Designing a minibinder against the flavin reductase RutF

The surface this binder comes to cover is a patch of strands and adjoining loops on RutF, an NADH-FMN oxidoreductase of the flavin reductase (DIM6/NTAB) family from Actinomycetes.

Target sequence: MTPRAGAGRTSREPLDPRRLRGTLGRFATGVTVVTYTAEGGPRGVTMNSFTSVSMDPPLVLVSVARSARAARWLPGRPFAVNVLAAGQRGLALHFAGRPDEDLAVDWAAGAAVPRLHGVAAWLECLPWATYHGGDHLLVVGEVAGHGDGPGDGSGDGRGRGRRPGDPLLFHAGEFHTLGPAPGESARPGRVPPAPWLAPARLLHEITEPGLAEPAFTALAAD

Starting binder, 63 residues: MKFTEEERLEIFRSIYRVALNKKLSKKELEELMEIYKEVLKGSKKPEHYEGVRDFLEKLIKKV

Predicted complex (target, then binder):
């Protein structure tokens, strides 16, 4: 007896959120801090749910949890997307709900939309649209300015972009840096990160159930 | 004149764009504030646009 067409559409157990988050975490991303002005001054939230949307008009999208503080401030307001450099893991953790009182956040002076210094790239965005995305908001911004490097105000990335640095990466609940390009030989003198320097406890805290969504919630907590 | 909420957002994006791309005088910023107030009239979601007021007030203080 052959199975009926659509046999896989019978009632099934709901998806396991931990397994789903694990699958989603296989998609390597950069790491951003989305910055904005709130009542008490500049704020930021770490997330990896950034994508380009359009070149004409120039649009980008960030996905923010409805429960995050940023969800009240991003719709209808300007914001910046700060693409973090490899050396900025501490800043990523700071804006992901692990504030470090010894970390001095270096806000770009004179920027009308709050931005961070020293990032690999930045996008200054005007509000375009906001859409529902289940337990998230999809916030679309129109790019009004952009640049590379420490955020010197150059809109086209020319002036101070000559040393933007490698990006900070996020994969499987861990931070990473870029390896050699495909097909390039590894340099004999390149020392891979020592395993004992990897923060195994931090990895568990980022990916464990107390961090309800390791790719999104743990990084989006503010 | 009556605006849809989409038209309001479009106008307010233009206010942000002008004020971000130009050094405006205090008088010009106050004119943008008056435009903001006029366009906001009749909005069903006025709290969604408070960012424009906050932004212009911050700029007016700096001049």

All structures and outcomes here are computed predictions about the interface, not measurements. Each mutant makes its replacements in the incumbent, the best binder so far. The first incumbent is the starting design, which has no reliable placement on the target.

1. Problem: Arginine 13 to aspartate with arginine 17 to methionine: keep or toss? Solution: Toss; predicted binding worsens. Helix 1 loses positive charge, but neither design docks convincingly, so contacts cannot explain the decline.

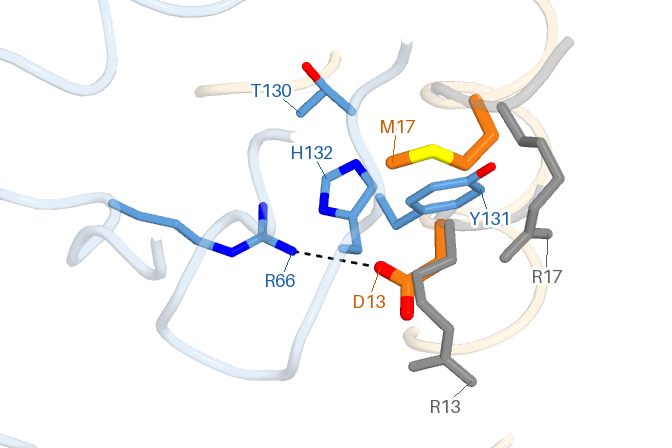
Arginine 13 to aspartate and arginine 17 to methionine, with old side chains gray, new ones orange, and target Arg66, Tyr131 and His132 blue. Only one of the repeated predictions is pictured each time, with dashes for its possible hydrogen bonds; the text goes by what most predictions agree on, which may be fewer bonds.

2. Problem: Should glycine 51 to aspartate with lysine 58 to serine be considered a gain-of-binding mutant? Solution: No, it is predicted to lose binding. Helix 3 becomes more negative, but the placement remains uncertain and the cause unclear.

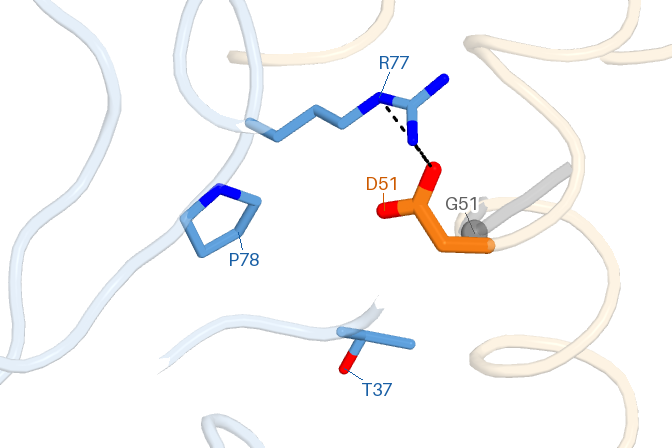
Glycine 51 to aspartate, with target Thr37, Arg77 and Pro78.

3. Problem: Does leucine 20 to phenylalanine with phenylalanine 55 to tyrosine weaken or strengthen binding? Solution: It greatly strengthens predicted binding and becomes the incumbent. The binder now has a defined position: Phe20 on helix 1 rests against target Ala112, Glu124, Leu126 and Ala144, and Tyr55 on helix 3 against target Pro78. Aromatic rings plausibly suit this largely nonpolar surface, though neither replacement can be credited alone.

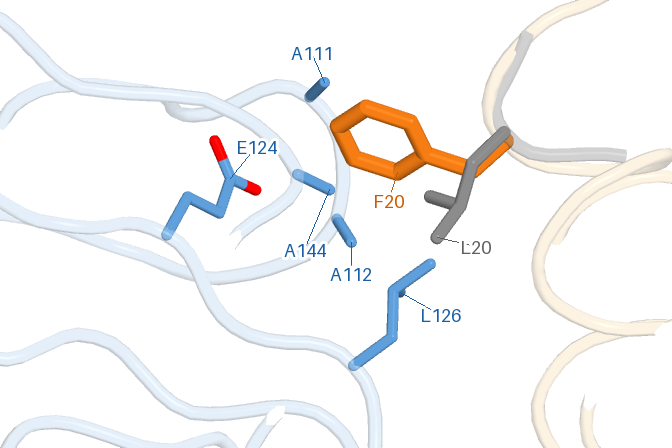
Leucine 20 to phenylalanine, with target Ala112, Glu124, Leu126 and Ala144.

4. Problem: Glutamate 47 to tryptophan with histidine 48 to isoleucine: keep or toss? Solution: Toss; modelled binding worsens sharply. In the incumbent's helix 3, Glu47 grazes target Ala215 and His48 lies against target Thr217. The mutant no longer docks reliably, perhaps because bulky hydrophobic groups fit this loop poorly.

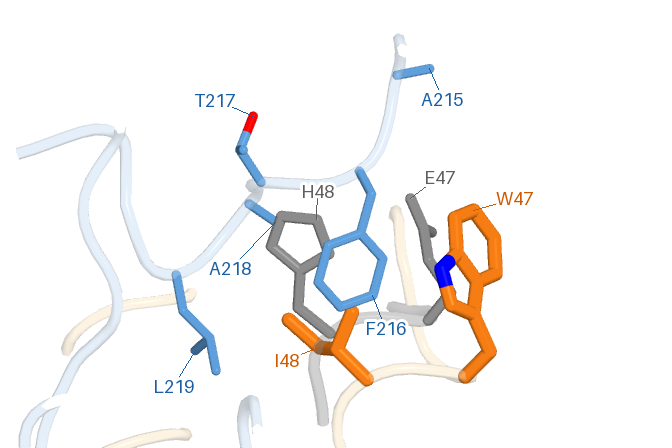
Glutamate 47 to tryptophan and histidine 48 to isoleucine, with target Ala215 through Leu219.

5. Problem: Is arginine 13 to leucine a gain-of-binding mutant? Solution: No, it loses a great deal of predicted binding. Arg13 on helix 1 lies against target Trp128 and hydrogen-bonds to its backbone. A leucine side chain cannot make that bond, which may explain why the binder's placement becomes uncertain.

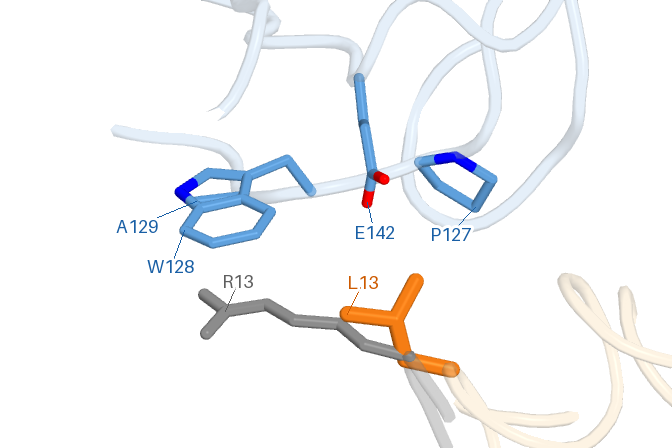
Arginine 13 to leucine, with target Pro127, Trp128 and Ala129.

6. Problem: Does arginine 17 to tryptophan weaken or strengthen binding? Solution: It severely weakens computed binding. Arg17, a helical turn further along, forms a salt bridge with target Glu142. Tryptophan is bulky and uncharged, and either property could account for the loss of a dependable pose.

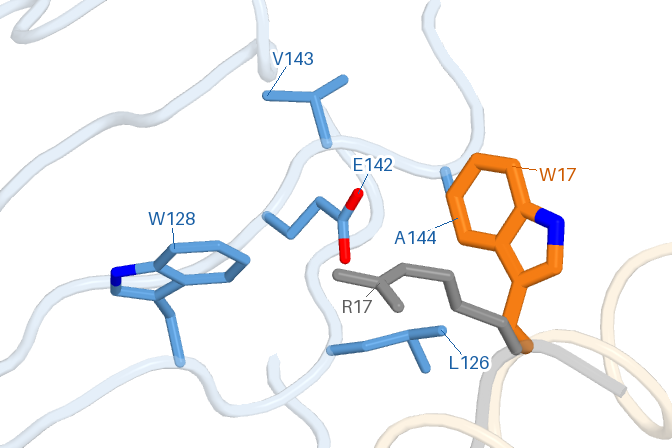
Arginine 17 to tryptophan, with target Leu126, Trp128 and Glu142.

7. Problem: Tyrosine 16 to phenylalanine with lysine 58 to phenylalanine: keep or toss? Solution: Keep; predicted binding improves, and both carry forward. Phe16 on helix 1 gives up tyrosine's hydrogen bond to the target's Gly76 backbone but still covers target Pro78, Leu126 and Pro127. Phe58, like the lysine, only brushes the target. Elsewhere, binder Phe20 reaches target Val113, while binder Tyr55 and Lys62 gain hydrogen bonds to the target backbone at Ala112 and Ala111, respectively. The benefit may come from better seating against this loop.

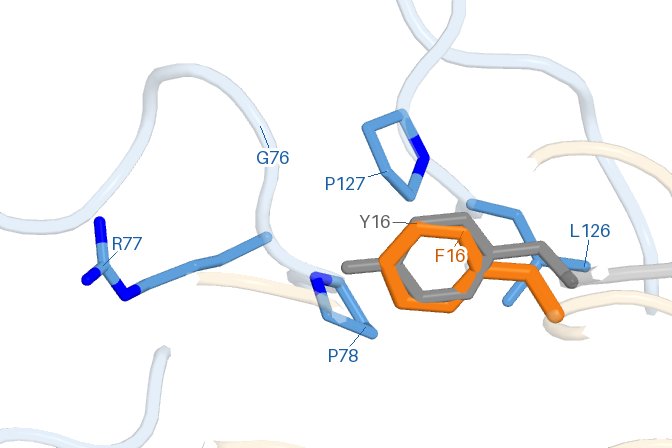
Tyrosine 16 to phenylalanine, with target Gly76, Pro78, Leu126 and Pro127.

8. Problem: Do serine 14 to alanine, histidine 48 to asparagine, aspartate 54 to asparagine and tyrosine 55 to glutamate make a gain-of-binding mutant? Solution: No, modelled binding falls steeply, and no trustworthy pose remains. The incumbent's Ser14 has no consistent partner, but His48 engages target Thr217 and Ala218, Asp54 forms a salt bridge with target Arg77, and Tyr55 holds target Pro78 and Ala112. Disrupting these helix 3 contacts probably does the damage, though their shares cannot be separated.

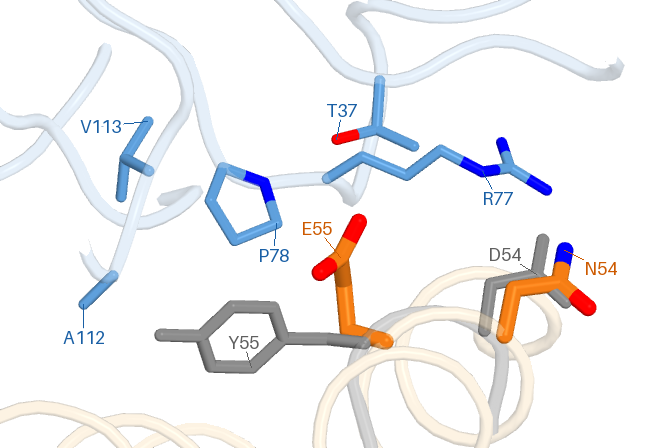
Aspartate 54 to asparagine and tyrosine 55 to glutamate, with target Arg77, Pro78 and Ala112.

9. Problem: Does tyrosine 55 to valine weaken or strengthen binding? Solution: It greatly weakens predicted binding, leaving the docking in doubt. Binder Tyr55 leans on target Pro78 and hydrogen-bonds to the target's Ala112 backbone. Valine, short and without a hydroxyl, presumably cannot span these loops.

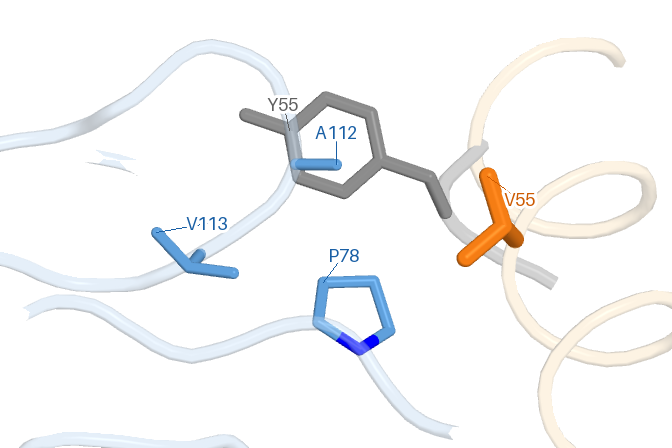
Tyrosine 55 to valine, with target Pro78, Ala112 and Val113.

10. Problem: Phenylalanine 20 to tyrosine: keep or toss? Solution: Keep; computed binding improves, giving a new incumbent. The ring retains its packing against target Ala112, Val113, Glu124, Leu126 and Ala144, and new hydrogen bonds reach target Glu124 and the Gly145 backbone. The added hydroxyl appears to find polar partners at no cost to the fit.

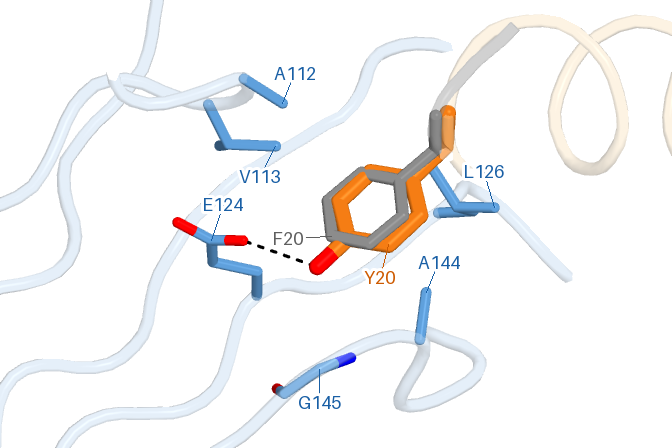
Phenylalanine 20 to tyrosine, with target Glu124, Leu126 and Gly145.

11. Problem: Should lysine 27 to glutamate with lysine 44 to glutamate count as a gain-of-binding mutant? Solution: No, predicted binding is about the same, and the incumbent stays. Binder positions 27, in helix 2, and 44, in a loop, make no lasting target contact with either charge, which probably explains the tolerance.

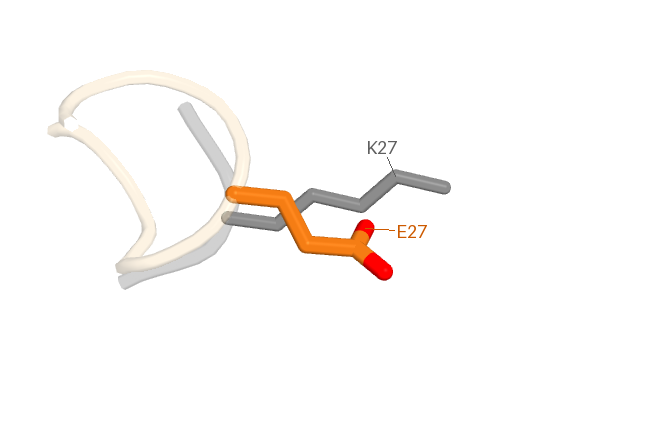
Lysine 27 to glutamate, with no target residue near enough to draw.

12. Problem: Does arginine 13 to methionine with glycine 51 to aspartate weaken or strengthen binding? Solution: It sharply weakens modelled binding, and the placement becomes unreliable. Methionine cannot reproduce arginine's hydrogen bond to target Trp128. Aspartate may also crowd the spot where binder Gly51 skims target Gly76 and Arg77.

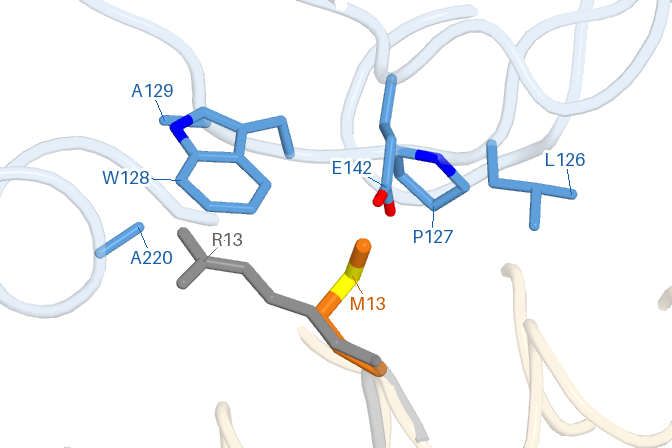
Arginine 13 to methionine, with target Pro127, Trp128 and Glu142.

13. Problem: Tyrosine 20 to isoleucine with tyrosine 55 to threonine: keep or toss? Solution: Toss; predicted binding is far worse. Ile20 meets target Pro78, Val113 and Leu126, and Thr55 still meets Pro78, but the tyrosines' hydrogen bonds vanish. The binder shifts, bringing its Arg17 onto target Leu126 and its Lys62 off target Gly110. These shorter side chains seem unable to combine packing with polar reach.

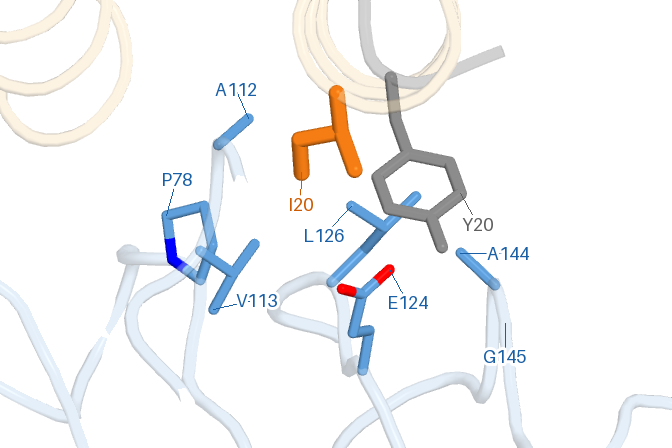
Tyrosine 20 to isoleucine, with target Pro78, Val113, Glu124 and Leu126.

14. Problem: Is glutamate 5 to histidine with phenylalanine 58 to methionine a gain-of-binding mutant? Solution: No, computed binding is roughly unchanged, so neither carries forward. His5 on helix 1 hydrogen-bonds to the target backbone at Thr217 and Ala220, whereas glutamate has no regular partner. The pose shifts, and binder Arg8 and Ser43 engage target Asp222. However, Met58 only grazes target Ala112, on which Phe58 rests, and the binder loses packing with target Val113 and hydrogen bonds to target Gly110 and Ala112. Gains and losses apparently cancel.

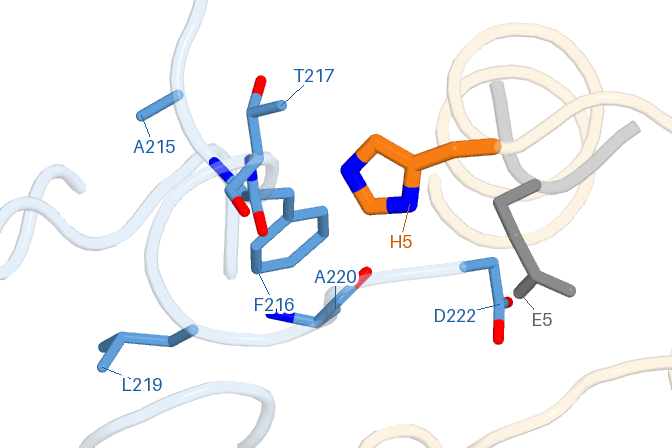
Glutamate 5 to histidine, with target Thr217, Ala220 and Asp222.

15. Problem: Do leucine 9 to valine, lysine 27 to glutamate, lysine 44 to glutamate and lysine 62 to glutamine together weaken or strengthen binding? Solution: They strengthen predicted binding, and all are kept. Val9 on helix 1 loses leucine's contact with target Phe216. Gln62 on helix 3 keeps the hydrogen bond to the target's Ala111 backbone but releases Gly110, while binder His48 gains packing against target Ala218. These contacts do not clearly explain the improvement, and the glutamates alone are neutral in mutant 11.

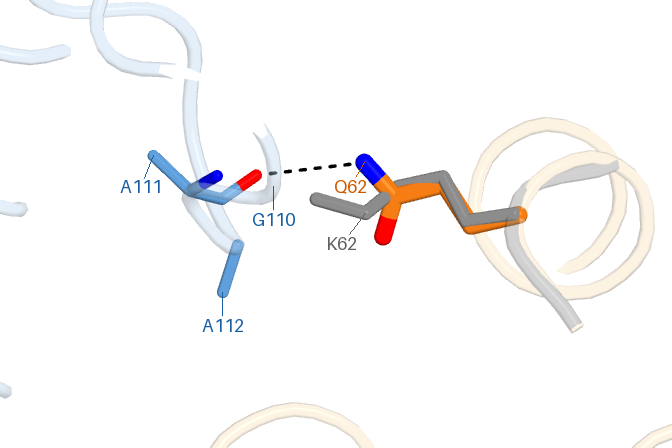
Lysine 62 to glutamine, with target Gly110, Ala111 and Ala112.

Mutant 15 is the best design overall, with a confidently modelled interface and far better predicted binding than the start.

Final sequence: MKFTEEERVEIFRSIFRVAYNKKLSKEELEELMEIYKEVLKGSEKPEHYEGVRDYLEFLIKQV

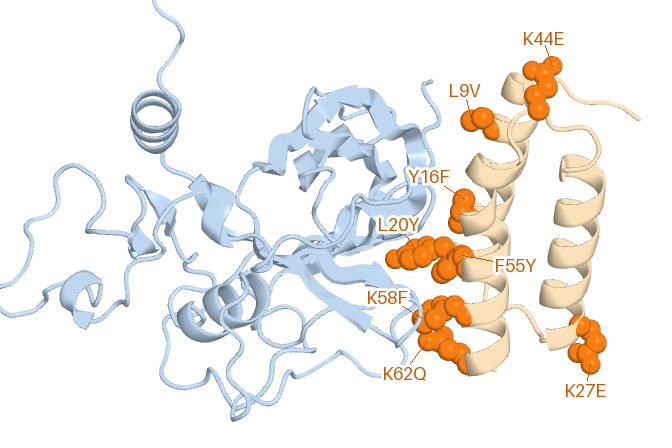
The final complex, with the target pale blue, the binder pale orange, and side chains that differ from the start as orange spheres.

The predictions favor a binder that lays aromatic rings from helices 1 and 3 over target Pro78, Leu126 and their neighbors. Phenylalanine suffices at binder position 16, while tyrosines at 20 and 55 supply both packing and hydrogen bonds. Around them, the favored design pairs its Arg13 with target Trp128 and its Arg17 with target Glu142. Binder His48, Asp54, Phe58 and Gln62 meet target Ala218, Arg77, Pro114 and Ala111, respectively, though none is tested alone. The predictions argue against hydrophobic substitutes for Arg13 or Arg17, short side chains in place of Tyr20 and Tyr55, and a bulky hydrophobic pair at binder positions 47 and 48.